Engineer: The target is a helix-turn-helix transcriptional regulator from Corynebacterium.

Target sequence: MNTLYSPGAIPVFELRHRVRLAREHASLSQGELAEASGLSRPGIAKIEQGSTKPRRTTLLLIALATGVDSYWLETGESPKTNAFRAPHPPDEHTS

Starting nanobody, numbered sequentially along the chain: QVQLVESGGGLVQAGGSLRLSCVVSGSVPDNVVNGWYRQAPGKQRELVAAITSGGTPLYVDSVKGRFTISKDNAKKTVYLQMNSLKPEDTADYFCNLLDPDYDDPDVWGQGTQVTVSS

Predicted complex (target, then binder):
């Protein structure tokens, strides 16, 4: 047996991680996002730390300021998301 | 403590224009964002436009280029100029102040109905 594998938990992105990802996607500091969105820098920091539960409107302002999709930011799902199912069949590549 | 009164709605043909007004009274914190929302029958209330305390306008894609949000601080009034209206813009329109730094409840006015006929 030459396969090496260590089973373990697969962490999921929480809202706080998606907000940080949105900001970094736009190449913004927390201060720059605050200015672009009308939010305070401490408010953004609290959201990214998970210590504040932002309202939907607050997330929409972040999405508009960063250019990310607001449905994804709020939910972690892609727009028009397929239901989560078993992996695609191995023969989907047709090149 | 804060009151919001919307006006300017009505019936208009597709392609037409309306200007909504939101008069804000009471004690308004300096750092709030002003927003316009809409709610069509059977749907969730959704943001259509916002203007930051610094005056930066933000729009959802479905209204960008057609709607303009502005404010007049002397009159304590937030406006939504709606041009090139479509039947899908038919909804009750609401303004709101929000403090994005806190979990306080949003303050809502009674709304103003916009109906766009085809």
């Amino acid at each position: 047996m030459n396969t090496l594998y260590s089973p373990g938990a697969i962490p999921v992105f929480e809202l706080r991680h998606r907000v940080r990802l949105a900001r970094e996607h736009a190449s913004l500091s927390q201060g720059e996002l605050a200015e672009a969105s009308g939010l305070s820098r401490p408010g953004i920091a609290k959201i990214e730390q998970g210590s504040t539960k932002p309202r939907r409107t607050t997330l929409l302002l972040i999405a508009l300021a960063t250019g990310v999709d607001s449905y994804w930011l709020e939910t972690g799902e892609s727009p028009k998301t397929n239901a989560f199912r078993a992996p695609h069949p191995p023969d989907e590549h047709t090149s | 403590q804060v009151q919001l009164v919307e006006s300017g709605g009505g019936l208009v043909q597709a392609g037409g224009s309306l200007r909504l007004s939101c008069v804000v009274s009471g004690s308004v914190p300096d750092n709030v964002v002003n927003g316009w929302y809409r709610q069509a029958p059977g749907k969730q209330r959704e943001l259509v436009a916002a203007i930051t305390s610094g005056g930066t306008p933000l729009y959802v894609d479905s209204v960008k280029g057609r709607f303009t949000i502005s404010k007049d601080n002397a009159k304590k009034t937030v406006y939504l100029q709606m041009n090139s209206l479509k039947p899908e813009d038919t909804a009750d329109y609401f303004c709101n102040l929000l403090d994005p730094d806190y979990d306080d409840p949003d303050v809502w006015g009674q709304g103003t109905q916009v109906t766009v006929s085809s």

Analyst: All the structures and outcomes here are computed predictions, and the real proteins may bind differently.

Engineer: What does L58I do? The binder's Leu58, in CDR2, rests against target Leu64.

Analyst: It is predicted to be tolerated, with no clear gain, so the starting design remains the incumbent, our best so far. Isoleucine keeps the Leu64 contact and also reaches target Ser37. An aliphatic side chain of the same size probably does much the same job.

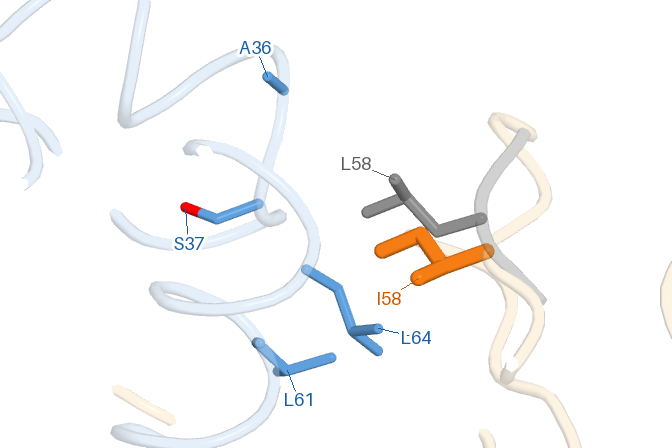
L58I is shown with target Ala36, Ser37, Leu61 and Leu64, the old side chain in gray, the new in orange and the target residues in blue. In every panel, a dashed line is a polar contact in that particular model; the text goes by what most predictions agree on, which may be fewer bonds.

Engineer: And Y102T, in CDR3? Tyr102 has no consistent contact with the target.

Analyst: Computed binding goes up, and this mutant becomes the incumbent. Threonine makes no lasting contact either, but binder Val60 now meets target Leu64, the Pro100 backbone hydrogen-bonds to target Thr58, and Asp101 settles against target Ser40. Removing the bulky ring may let the loop sit better.

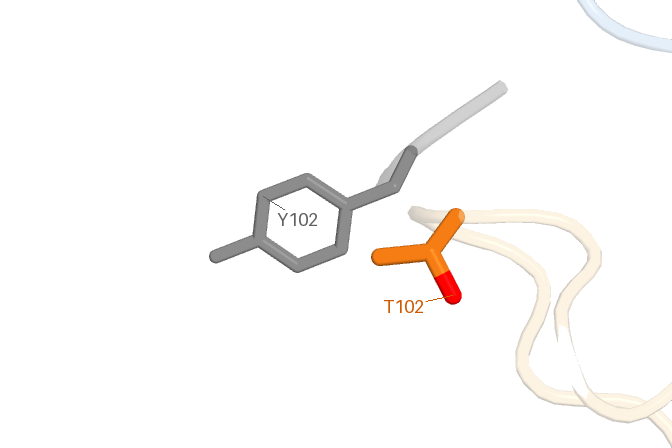
Y102T is shown with no target residue close enough to draw.

Engineer: Tyr59 in CDR2 only grazes target Leu64. What happens with Y59W?

Analyst: Predicted binding is about the same, and the incumbent stays. Tryptophan also just brushes Leu64, suggesting that a larger ring adds little here. A salt bridge appears between binder Asp106 and target Arg55, without a net benefit.

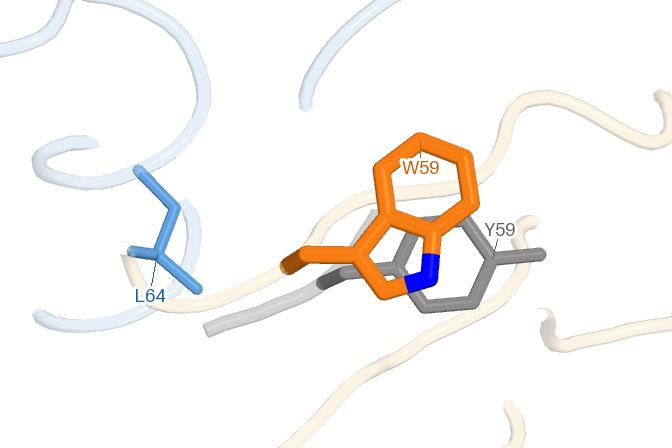
Y59W is shown beside target Leu64.

Engineer: What about T56R? Thr56 in CDR2 lightly touches target Glu35 and Ala36.

Analyst: That substitution is predicted to weaken binding, so it is dropped. Arginine lies against both residues and forms a salt bridge with Glu35. However, binder Pro100 loses its hydrogen bond to target Thr58, and Asp101 loses its packing against target Ser40 and its bond to that residue's backbone. Accommodating the long side chain may cost more in CDR3 than the salt bridge returns.

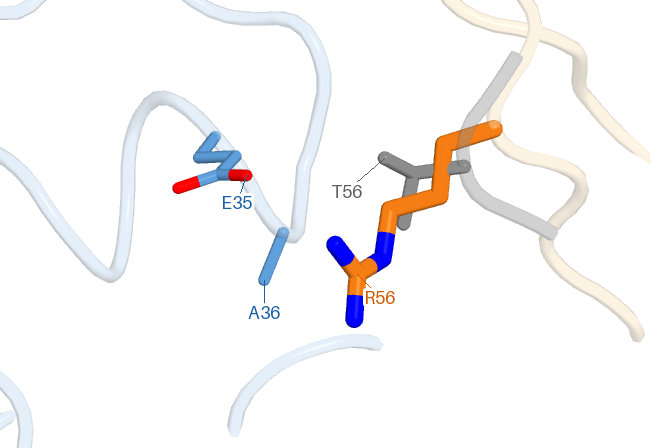
T56R is shown with target Glu35 and Ala36.

Engineer: Pro100 sits against target Leu39, besides its backbone bond to Thr58. How does P100S fare?

Analyst: Computed binding falls sharply, and proline stays. The mutant has no reliably predicted placement on the target, so its contacts can't be described. Proline offers a nonpolar ring and restricts the backbone, and losing both plausibly unsettles CDR3.

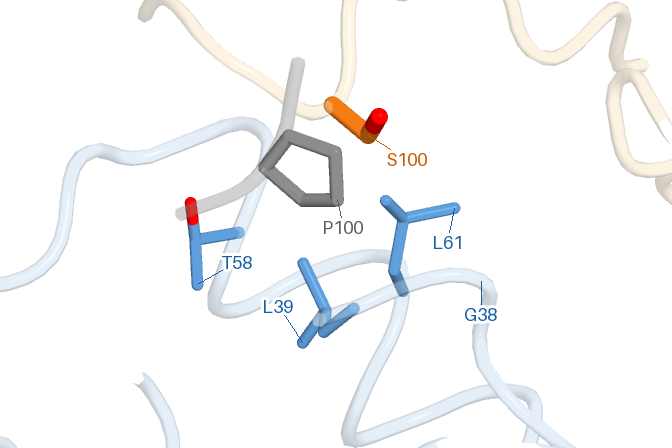
P100S is shown with target Gly38, Leu39, Thr58 and Leu61.

Engineer: In the incumbent, Leu58 contacts target Ala36, Leu64 and Ala65. What does L58Y give?

Analyst: It is predicted to be severely damaging and is not kept. No trustworthy arrangement of the complex emerges. My inference is that this small hydrophobic patch accommodates leucine or isoleucine but has no room for a large ring with a hydroxyl.

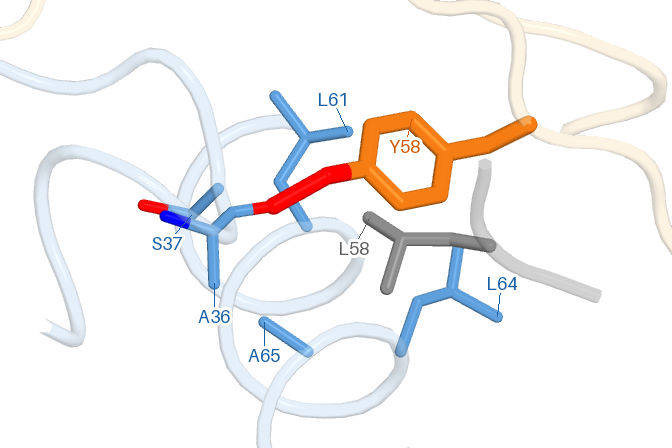
L58Y is shown with target Ala36, Ser37, Leu61, Leu64 and Ala65.

Engineer: And D101H? Asp101 in CDR3 nestles against target Ser40, hydrogen-bonding to its side chain and backbone.

Analyst: Computed binding goes down, so aspartate stays. Histidine merely skims target Arg55, and the binder shifts. Its Asp104 gains a salt bridge to target Arg56, but Leu47 leaves target Leu60, and Asp103 loses contact with target Arg55 and a hydrogen bond to Thr58. Histidine apparently cannot replace the carboxylate as an anchor at Ser40.

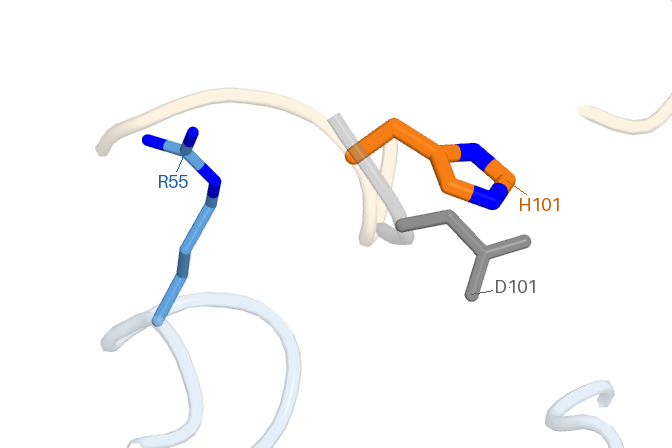
D101H is shown near target Arg55, with the old binder laid onto the new pose.

Engineer: Asp106, further along CDR3, makes only glancing contact with target Thr57. What comes of D106Y?

Analyst: The prediction is weaker binding, and the incumbent stands. Tyrosine finds no stable partner. Binder Pro100 also loses its bond to target Thr58, while Asp101 no longer lies against target Ser40 or bonds to its backbone. The aspartate may therefore help position the rest of the loop.

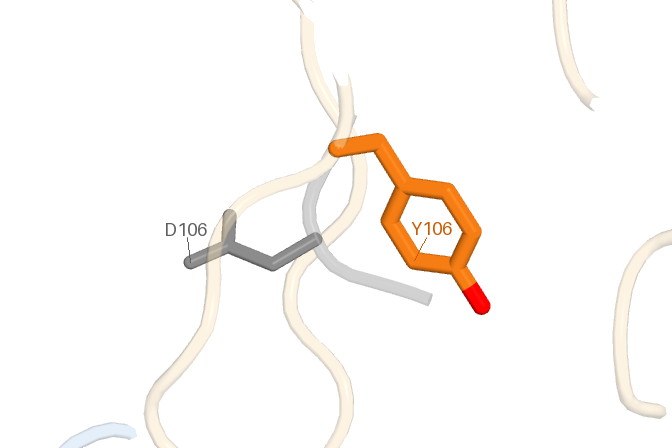
D106Y is shown with the old binder laid onto the new pose and no target residue close enough to draw.

Engineer: What if Asp101, with its hydrogen bonds to target Ser40, becomes glutamine in D101Q?

Analyst: This is predicted to be damaging and is set aside. Glutamine only brushes target Arg55, and binder Asp103 loses its hydrogen bond to target Thr58. Although glutamine can form hydrogen bonds, it is longer and neutral, and the Ser40 site seems to prefer a short, charged acceptor.

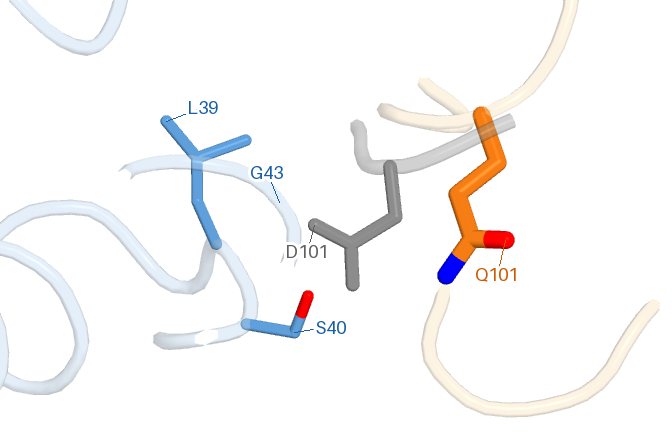
D101Q is shown with target Leu39, Ser40 and Gly43.

Engineer: How about L58P, replacing the leucine that lies against target Ala36, Leu64 and Ala65?

Analyst: Computed binding drops steeply, and leucine is retained. The binder can't be placed on the target with any certainty. Proline lacks leucine's reach and has no backbone amide hydrogen, so it could both uncover the patch and distort the binder's strand.

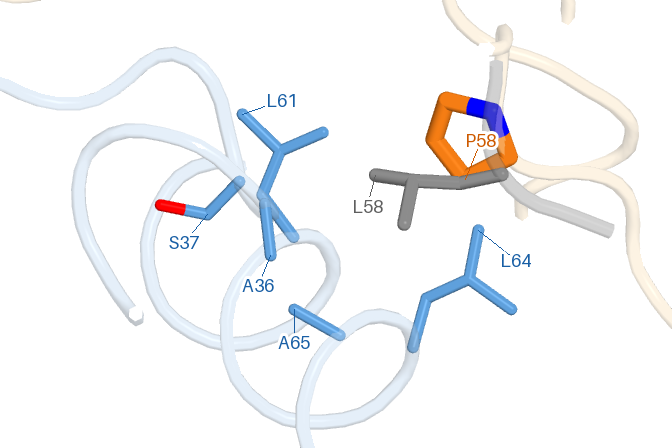
L58P is shown with target Ala36, Ser37, Leu61, Leu64 and Ala65.

Engineer: What does T56V do, where threonine just reaches target Glu35 and Ala36?

Analyst: It is predicted to strengthen binding, so the incumbent now carries T56V and Y102T. Valine touches the same residues just as lightly. It has nearly threonine's shape, with a methyl in place of the hydroxyl, but the contacts don't explain the gain.

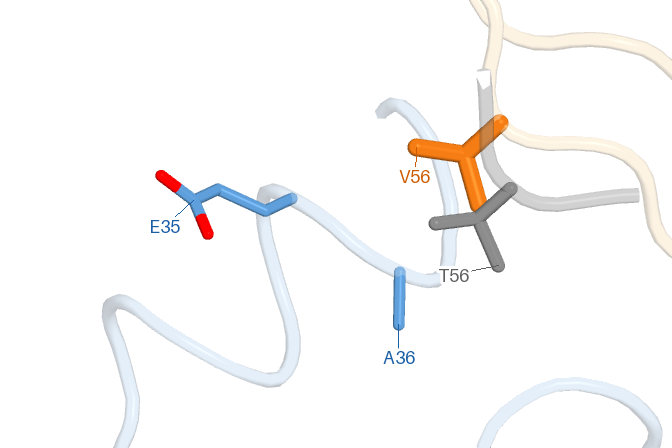
T56V is shown with target Glu35 and Ala36.

Engineer: Leu98 in CDR3 leans on target Thr57. What is the result of L98M?

Analyst: Computed binding goes up by a large margin, and L98M joins the incumbent. Methionine keeps Thr57 and also reaches target Leu61, which binder Pro100 gives up. Target Arg55 gains hydrogen bonds with the backbones of binder Asp99 and Thr102, plus a salt bridge with Asp106. The flexible, unbranched side chain probably fits further along the target helix, letting CDR3 close around Arg55.

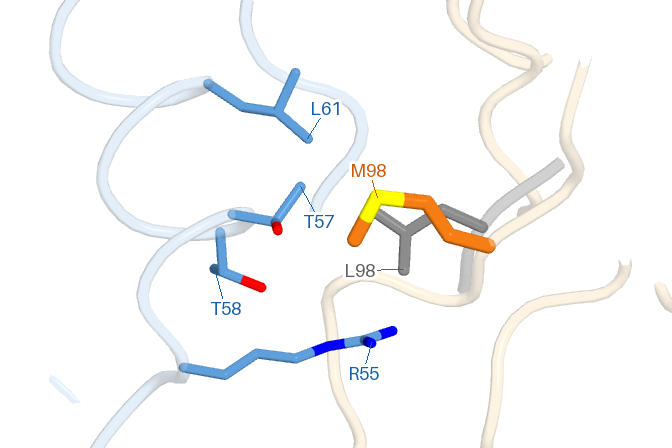
L98M is shown with target Arg55, Thr57, Thr58 and Leu61.

Engineer: And Y59P, at the tyrosine that skims target Leu64?

Analyst: Binding is predicted to weaken, so tyrosine stays. Proline still grazes Leu64, and contacts even appear between binder Val60 and target Leu64, and between Pro100 and target Leu61. These don't account for the decline, though proline may strain the backbone beside Leu58.

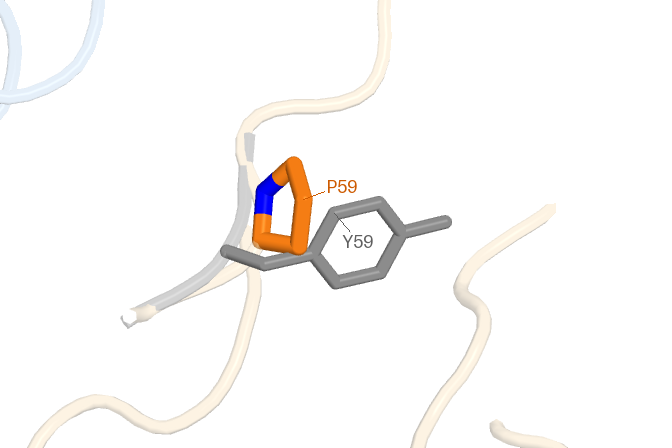
Y59P is shown with no target residue near enough to draw.

Engineer: Asp101 now lies against target Leu39 and Ser40, keeping its hydrogen bonds to the serine. What about D101V?

Analyst: A large loss of computed binding rules it out. Valine is left with a backbone hydrogen bond to target Arg55, and the binder moves. Its Val33 and Thr52 leave target Gly38 and meet Thr57 and Leu61, respectively. Binder Leu47 picks up target Leu64, while Met98 loses Leu61. Valine's side chain cannot hydrogen-bond, which likely releases the anchor at Ser40.

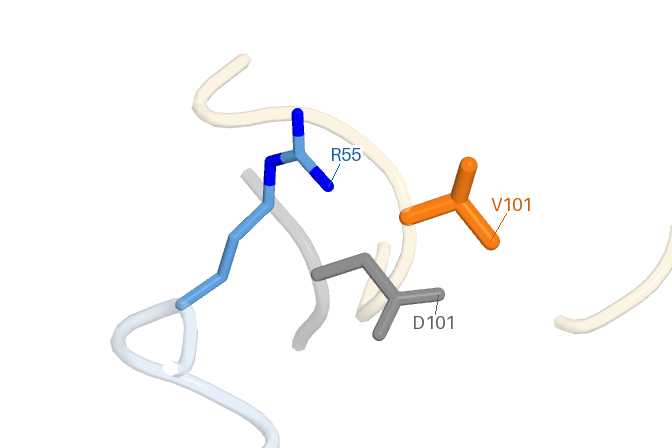
D101V is shown near target Arg55, with the old binder laid onto the new pose.

Engineer: How does P100K compare? The proline still touches target Leu39 and bonds through its backbone to Thr58.

Analyst: It is predicted to weaken binding greatly, and the incumbent is unchanged. Lysine lies against target Thr57 in a shifted complex. Binder Asp99 loses its bond to target Arg55, and Asp101 loses target Leu39 and the bond to the Ser40 backbone. Together with the serine mutant, this suggests that proline holds the loop in shape for its neighbors.

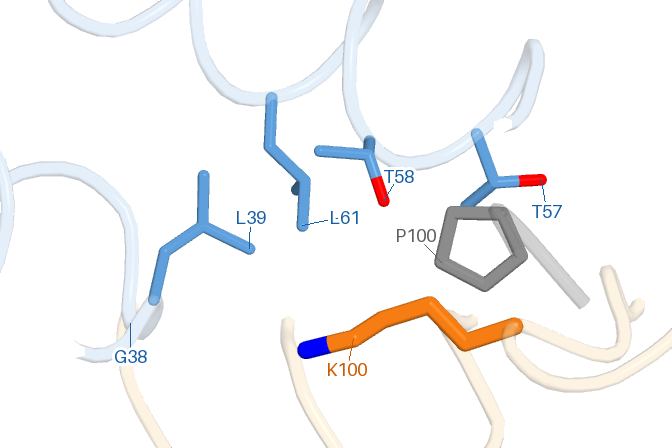
P100K is shown with target Gly38, Leu39, Thr57, Thr58 and Leu61, the old binder laid onto the new pose.

Engineer: Leu58 currently rests on target Leu64 and Ala65. What follows from L58K?

Analyst: Computed binding goes far down, so the substitution is discarded. Lysine contacts target Ala36 and Leu64, and the binder repositions, bringing its Leu47 against Leu64. Pro100 loses its bond to target Thr58, and Asp101 parts from target Leu39 and the Ser40 backbone. A long, charged side chain probably suits this nonpolar patch poorly, with effects that spread to CDR3.

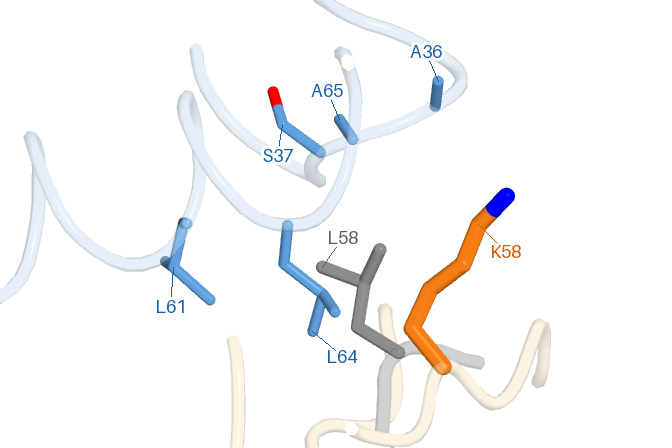
L58K is shown with target Ala36, Ser37, Leu61, Leu64 and Ala65.

Engineer: What about Y59T, given tyrosine's faint contact with target Leu64?

Analyst: It is predicted to be tolerated, though it doesn't displace the incumbent. Threonine keeps that faint contact, and binder Leu58 gains one with target Ser37. Since both tryptophan and threonine are accepted, proline's penalty more likely comes from the backbone than from losing the aromatic ring.

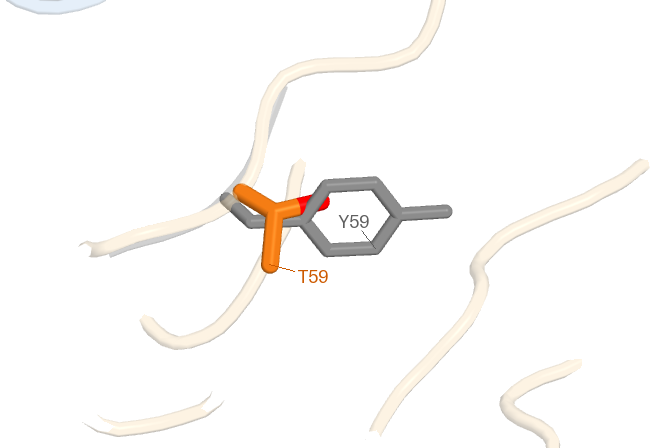
Y59T is shown with no target residue within drawing range.

Engineer: And V56N? Val56 now sits against target Ala36.

Analyst: Computed binding holds about level, and valine stays. Asparagine hydrogen-bonds to the Ala36 backbone, while binder Thr52 gains contact with target Ser37 and Pro100 with target Leu61. A polar contact seems able to stand in for a nonpolar one, so hydrophobicity alone is unlikely to explain this position.

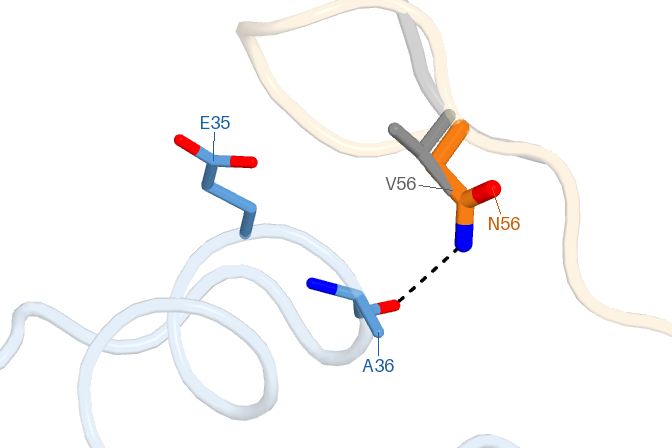
V56N is shown with target Glu35 and Ala36.

Engineer: Which design comes out best overall?

Analyst: The one carrying T56V, L98M and Y102T. It is predicted to bind far more strongly than the starting design, and its interface is modeled with confidence.

Final sequence: QVQLVESGGGLVQAGGSLRLSCVVSGSVPDNVVNGWYRQAPGKQRELVAAITSGGVPLYVDSVKGRFTISKDNAKKTVYLQMNSLKPEDTADYFCNLMDPDTDDPDVWGQGTQVTVSS

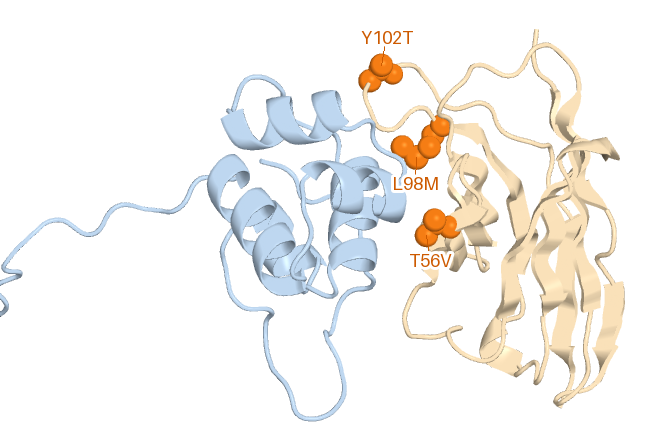
The whole final complex is shown with the target in pale blue, the binder in pale orange and the side chains that differ from the start as orange spheres.

Engineer: So what does this target want from a binder?

Analyst: The predictions favor nonpolar side chains along the target helix from Thr57 to Ala65. Binder Met98 covers Thr57 and Leu61, Leu47 meets Leu60, and leucine or isoleucine at position 58 lies against Leu64. Binder Val33 touches target Leu61 and, with Thr52, Gly38, although positions 33, 47 and 52 are untested.

They also favor a CDR3 shaped for polar contacts, with Pro100 against target Leu39 and bonded to Thr58, and Asp101 anchored on target Ser40. Target Arg55 is held by binder Asp106 and the backbones of Asp99 and Thr102, where threonine is preferred to tyrosine. At the edge, binder position 56 does best with valine or asparagine, and position 59 accepts large or small side chains.

The predictions argue against tyrosine, lysine or proline at binder position 58, proline at 59, arginine at 56, tyrosine at 106, and replacing Pro100 or Asp101. A new contact, even a salt bridge, is not expected to help if it loosens CDR3's hold on target Ser40 and Thr58.